Side-chain replacements in a minibinder against a Sel1 repeat protein

Target, a Sel1 repeat family protein from Sulfuriferula nivalis: MGWTLTLYQQSATQGYAPAQFQLGIMYDFGKGVQQDYVKAMNWYQKAADQGIAGAQNNLGFIYAKGKGVPQDYIQAMKWYMLAVNNGFTPAMQNMQNIKQLGVAVENGI

Starting binder, 74 residues: SEEEEEEEEDEEKIEEVRKLAEEFVKNGKDEEIFKELLEIAKEERLILFGKLVISLRNGKLTVEEFIELYKFLR

Structure prediction before any mutation:
Amino acid sequence: MGWTLTLYQQSATQGYAPAQFQLGIMYDFGKGVQQDYVKAMNWYQKAADQGIAGAQNNLGFIYAKGKGVPQDYIQAMKWYMLAVNNGFTPAMQNMQNIKQLGVAVENGI
Amino acid sequence: SEEEEEEEEDEEKIEEVRKLAEEFVKNGKDEEIFKELLEIAKEERLILFGKLVISLRNGKLTVEEFIELYKFLR
Repeated sequence: MGWTLTLYQQSATQGYAPAQFQLGIMYDFGKGVQQDYVKAMNWYQKAADQGIAGAQNNLGFIYAKGKGVPQDYIQAMKWYMLAVNNGFTPAMQNMQNIKQLGVAVENGI
Repeated sequence: SEEEEEEEEDEEKIEEVRKLAEEFVKNGKDEEIFKELLEIAKEERLILFGKLVISLRNGKLTVEEFIELYKFLR
């Protein structure tokens, strides 16, 4: 691991939300670290709790796809809704996509 | 108009569901209130609403979050 990972870890451990979000991205995509969805989720959670809308959206995506956790559309929509409320409006499309799946199942389509 | 009449019925239903959800949480997740919420989910034929009720029971949602998602899903 290089200096970049060490600096992000130090800042994130001290509670700096942008570093926590960046660590989430690194583990989510395996950038400079071995990919690890559980670690990604934990770092995204810390950043999301501090209002980082990108982290909130990415938590939603983790739950929607079951990336390292059981799939849970309700938790996904909860995090997407919070991301929208914090200014990440693209997450609204993710909520609509989940809603469409629910309507299609109910109507037997 | 039909549109205004449907909105009034939706608002009445949302308020009914809100009161049940508040009572459910206030009374320690009472099993009979839970079954009533699930029956409403079956009547509305929304699979995601059943999951929404289960999430409320399991403490994964506040009542406010539950209602906001319910309103979105209707």

The target site is mostly helical. Its Ile74, Met77, Met81, Met92, Met95, Ile98 and Val105 offer nonpolar surface, alongside charged Asp72, Lys78, Lys99 and Glu106. The binder meets it with helices 3 and 4 and nearby loops.

All structures and outcomes here come from computation, and none has been measured experimentally. Each design is built from and compared with the current lead, initially the starting binder. Replacements are always in the binder.

1. Is the Leu61→Ile + Leu73→Ala + Arg74→Tyr design affinity-enhancing, affinity-reducing or neutral? Prediction: Strongly affinity-reducing, so the current lead stays. In a binder loop, Leu61 rests against target Ile74 and Lys78, whereas isoleucine reaches only Ile74. In helix 4, Leu73 meets target Met77 and Lys99, but alanine just grazes Lys99, as does either residue at binder position 74. Lost nonpolar packing probably explains the drop, though no replacement can be singled out.

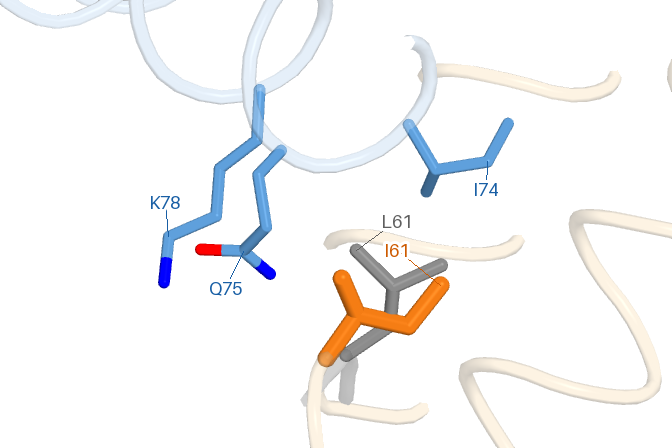
Leu61→Ile, with the old side chain gray, the new one orange, and target Ile74, Gln75 and Lys78 blue. Dashes in these pictures mark polar contacts in a single prediction; only those that persist from model to model count as bonds in the text.

2. Does Lys51→Trp + Leu69→Met + Phe72→Val bring a gain in affinity? Prediction: No, it reduces affinity sharply, and the design is dropped. In the current lead, Lys51 in helix 3 contacts target Ile74. In helix 4, Leu69 covers target Met77, Lys78 and Met81, while Phe72 lies among target Met77, Met92, Met95, Gln96 and Lys99. The new complex cannot be modelled reliably. Valine may be too small to replace the ring, but the other replacements could also contribute.

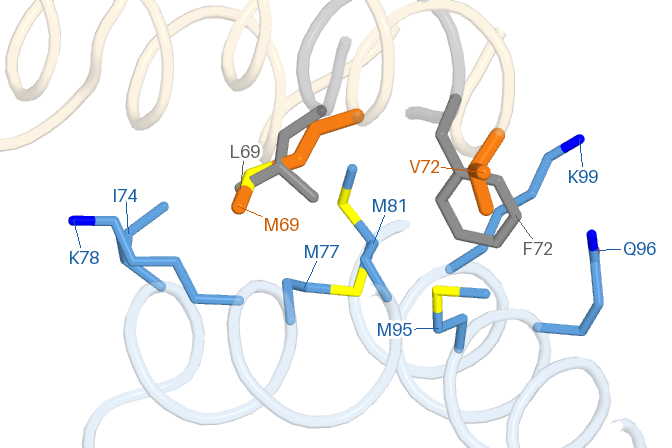
Phe72→Val + Leu69→Met, near target Met77, Lys78, Met81, Met95 and Lys99.

3. Is the Arg74→Leu design worth pursuing for binding? Prediction: Not for binding; it is about unchanged, and arginine stays. The binder's last residue only brushes target Lys99 in either form, which suggests that its charge matters little. Binder Phe72 picks up a contact with target Met81, without evident benefit.

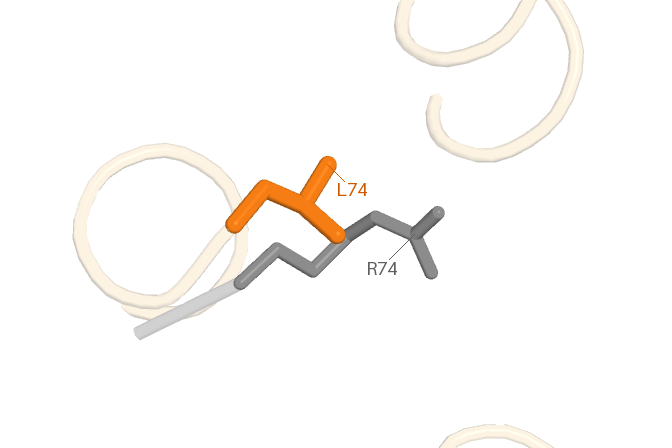
Arg74→Leu, with no target residue close enough to draw.

4. Is Phe72→Pro neutral as far as binding goes? Prediction: No, it is highly detrimental, and phenylalanine stays. Besides nestling among the target's methionines, Phe72 makes a backbone hydrogen bond to target Lys99. With proline, the binder has no dependable placement. Proline removes the aromatic ring and tends to distort helices, so either lost packing or a disturbed helix 4 could be responsible.

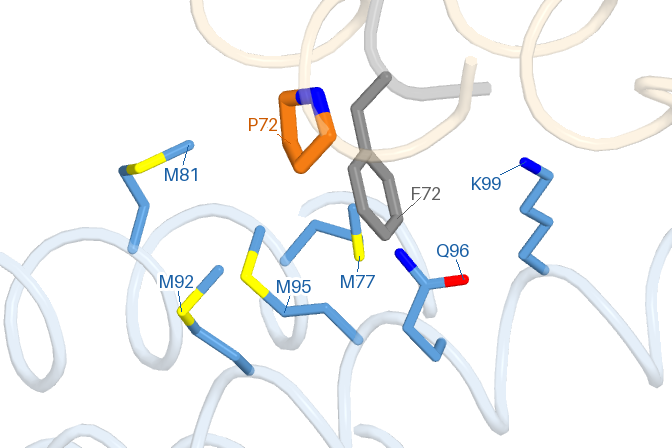
Phe72→Pro, with target Met77, Met81, Met92, Met95, Gln96 and Lys99.

5. Does Leu48→Val + Leu52→Gln + Glu68→Asn enhance affinity, reduce it or leave it alone? Prediction: It greatly reduces affinity and is set aside. In helix 3 of the current lead, Leu48 sits against target Ile98 and Gly102, and Leu52 against target Ile74. Glu68 in helix 4 touches target Met81. The new contacts are too uncertain to describe. Shortening one leucine and making the other polar plausibly weakens the nonpolar face of helix 3, although the effects are not separated.

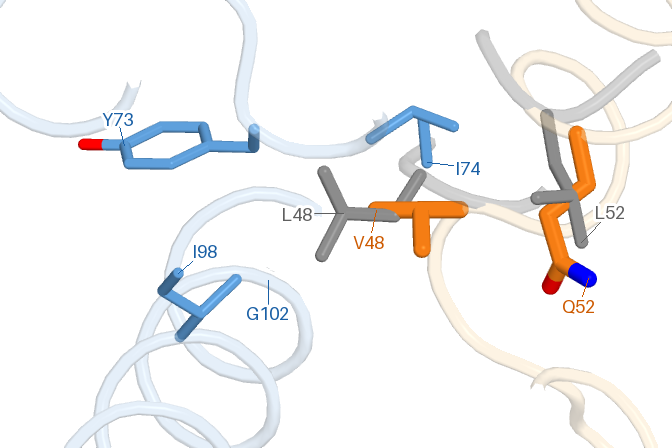
Leu48→Val + Leu52→Gln, with target Tyr73, Ile74, Ile98 and Gly102.

6. Is Phe72→Gln a gain-of-affinity replacement? Prediction: No, affinity falls steeply, and the current lead stands. No trustworthy arrangement of the complex emerges. Glutamine is comfortable in a helix, but its polar amide is a poor match for target Met77, Met92 and Met95. This suggests that position 72 needs the large nonpolar ring as well as an intact helix.

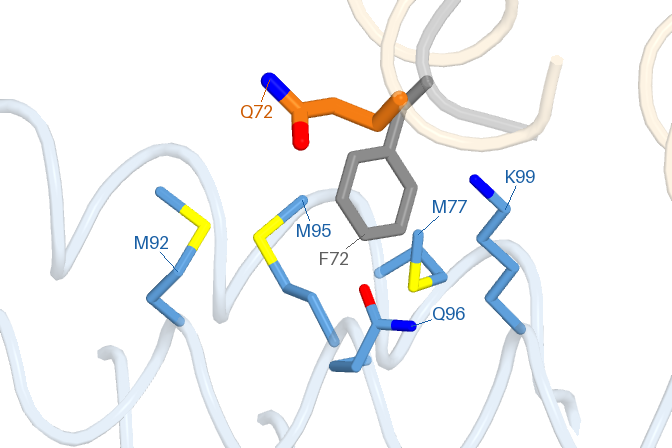
Phe72→Gln, with target Met77, Met92, Met95, Gln96 and Lys99.

7. For binding, is Glu65→Asn + Glu68→Gln + Leu73→Val worth pursuing? Prediction: No, binding is much the same, so none of these helix 4 replacements is kept. Asn65 and Gln68 preserve the glutamates' contacts with target Lys78 and Met81, respectively, so negative charge seems dispensable there. Val73 holds on to target Met77 but gives up Lys99, while binder Phe72 gains target Met81.

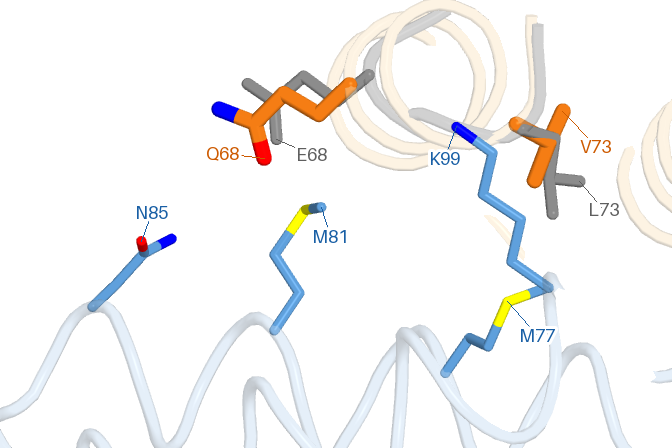
Leu73→Val + Glu68→Gln, with target Met77, Met81, Asn85 and Lys99.

8. Is Leu52→Phe a neutral change for binding? Prediction: No, it is very detrimental, and leucine stays. The ring keeps this helix 3 position's contact with target Ile74 and adds Met77, and binder Glu68 gains a hydrogen bond to target Asn85. However, binder Ile47 leaves target Val105, binder Leu69 leaves target Lys78, and binder Lys60 loses its backbone hydrogen bond to target Gln75. The extra bulk probably shifts the binder, trading local contact for a poorer overall fit.

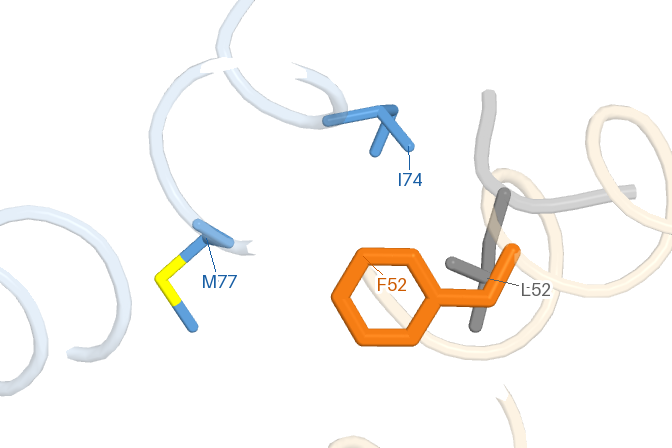
Leu52→Phe, with target Ile74 and Met77.

9. Would you classify Leu46→Ser as affinity-enhancing, affinity-reducing or neutral? Prediction: Affinity-enhancing, and this design becomes the current lead. Leu46, in the loop before helix 3, has no lasting contact with the target, and serine only skims target Glu106. That hardly explains the gain. A small polar residue may simply suit this loop better than a greasy one.

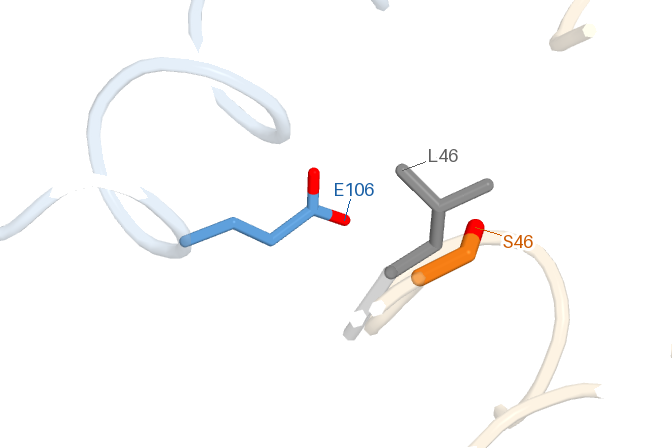
Leu46→Ser, with target Glu106.

10. Is Glu2→Phe + Arg45→Gly + Glu68→Asn a gain-of-affinity combination? Prediction: Yes, affinity improves, and all three join Ser46 in the current lead. Position 2, in helix 1, makes no stable target contact before or after. In the loop, Arg45 lightly touches target Glu106, and glycine lightly touches both Val103 and Glu106. Asn68 keeps the contact with target Met81, while binder Phe72 loses target Met77. Glycine may let the loop settle closer, but the contacts give no clear cause, and the credit belongs to the set.

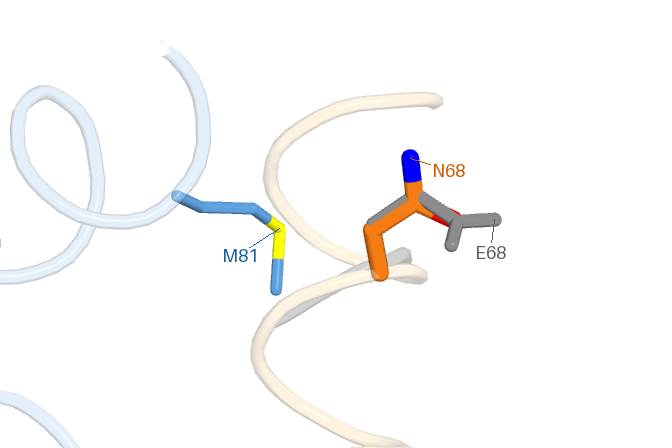
Glu68→Asn, with target Met81.

11. Is Leu69→Ile worth pursuing for tighter binding? Prediction: No, binding is essentially unchanged, and leucine stays. Both isomers reach from helix 4 to target Met77, Lys78 and Met81, so similar size and nonpolar character appear sufficient. Nearby, binder Phe72 regains target Met77 as binder Leu73 loses it, and binder Asn68 slips off target Met81.

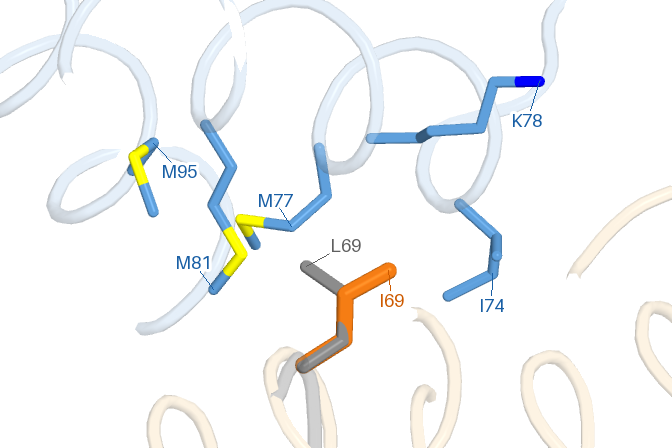
Leu69→Ile, with target Ile74, Met77, Lys78, Met81 and Met95.

12. As far as binding goes, is Glu3→Asn neutral? Prediction: Yes, roughly neutral, and it is not carried forward. Neither side chain at this helix 1 position engages the target consistently, which is probably why removing the charge has so little effect.

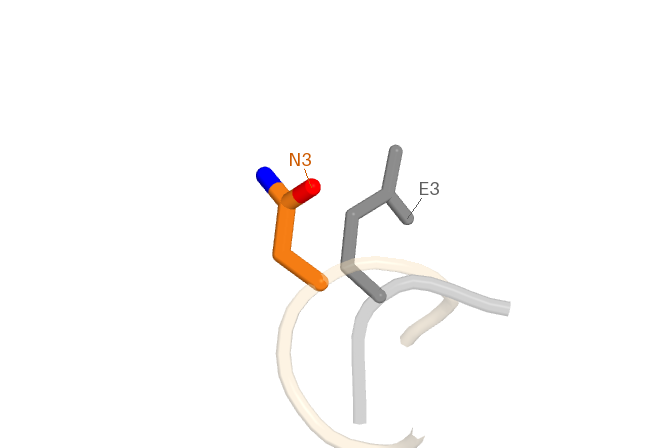
Glu3→Asn, with no target residue near enough to show.

13. Is Leu48→Ala + Ser55→Lys + Glu65→Met affinity-enhancing, affinity-reducing or neutral? Prediction: Strongly affinity-reducing, so the current lead holds. In helix 3, Lys55 keeps serine's contact with target Ile74 and adds a salt bridge to target Asp72. In helix 4, Met65 retains target Lys78 and adds Met81 and Leu82. Ala48, however, loses leucine's packing against target Ile98 and Gly102, making a backbone hydrogen bond to target Glu106 instead. The current lead's hydrogen bonds from Ser46 and Ile47 to the backbone of target Gly102 also vanish, as does the contact of Ser46 with target Val103. Losses in this region seem to outweigh the additions, though Ala48 is not tested alone.

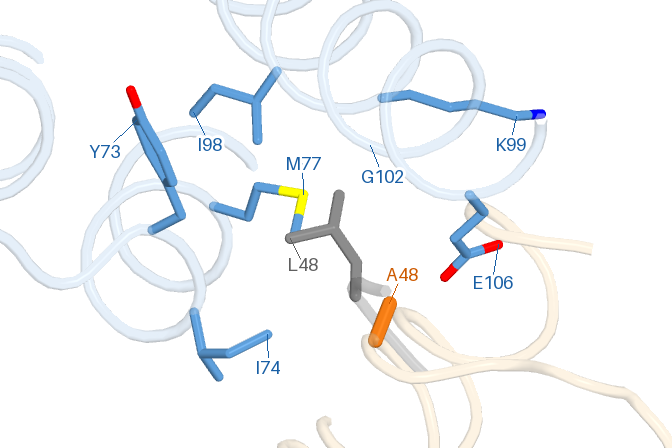
Leu48→Ala, with target residues including Ile98, Gly102 and Glu106.

14. Does Leu61→Trp + Glu65→Trp + Leu69→Gln give a gain in affinity? Prediction: No, it lowers affinity by a wide margin and is discarded. In the current lead, all three positions lean on target Lys78, with Leu61 also on target Ile74 and Leu69 on target Met77 and Met81. Where the altered binder sits is uncertain. The tryptophans may crowd the junction of the loop and helix 4, and glutamine may suit the methionines poorly.

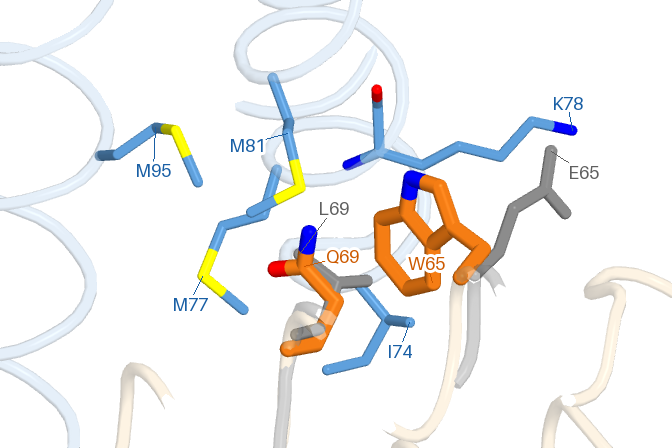
Leu69→Gln + Glu65→Trp, laid onto the current lead's pose, with target Ile74, Met77, Lys78, Met81 and Met95.

15. Is the Ser46→Asn design worth pursuing for binding? Prediction: Not for binding; it is about level, and serine stays. Ser46 hydrogen-bonds to the backbone of target Gly102 and touches Val103. Asparagine bonds to the backbone of target Lys99 instead and lies against Gly102 and Val103, while binder Phe72 regains target Met77. Either small polar side chain seems able to find a backbone partner from this loop.

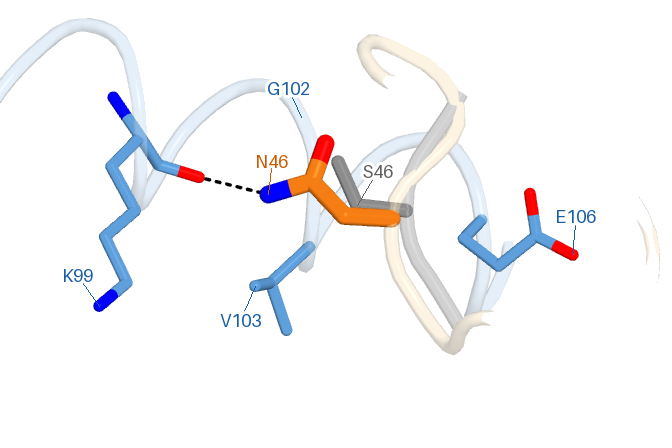
Ser46→Asn, with target Lys99, Gly102, Val103 and Glu106.

16. Is Asn58→Lys neutral for binding? Prediction: Yes, effectively neutral, and the current lead is retained. This helix 3 position has no persistent target contact with either residue, so the added positive charge apparently finds no partner.

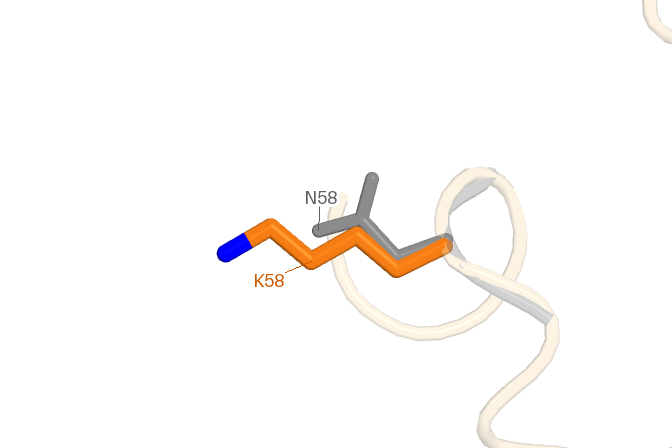
Asn58→Lys, with no target residue within drawing range.

The best design overall is design 10, carrying Glu2→Phe + Arg45→Gly + Leu46→Ser + Glu68→Asn. It is predicted to bind far better than the starting binder, and its interface is modelled with confidence.

Final sequence: SFEEEEEEEDEEKIEEVRKLAEEFVKNGKDEEIFKELLEIAKEEGSILFGKLVISLRNGKLTVEEFINLYKFLR

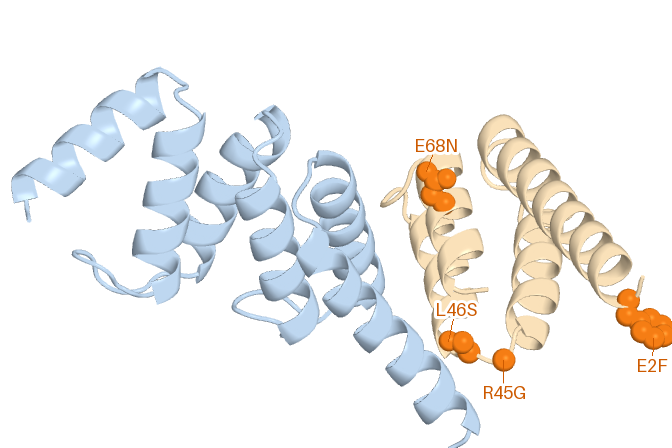
The whole final complex, with the target pale blue, the binder pale orange, and side chains that differ from the start as orange spheres.

What does this target want from a binder? The predictions favor a closely fitted nonpolar face. Binder position 72 calls for a large hydrophobic ring among the target's methionines, and position 52 for leucine against target Ile74. Position 69 accepts leucine or isoleucine. Leucines at 48 and 61, and leucine or valine at 73, also look favorable, although that evidence comes from combined replacements.

Around this core, the predictions favor serine or asparagine at binder position 46, within hydrogen-bonding reach of the target backbone. The final model also has binder Ile47 bonded backbone to backbone with target Gly102, and binder Lys60 in a salt bridge with target Asp72. Phe2, Gly45 and Asn68 are supported as a group. Binder positions 65 and 68 tolerate neutral amides, and the single replacements at 3, 58 and 74 matter little.

The predictions argue against proline or glutamine at binder position 72 and phenylalanine at 52, and against combinations that cut core leucines down to alanine or make them polar. Added contacts are no guarantee of better predicted binding when existing packing and backbone hydrogen bonds are lost in exchange.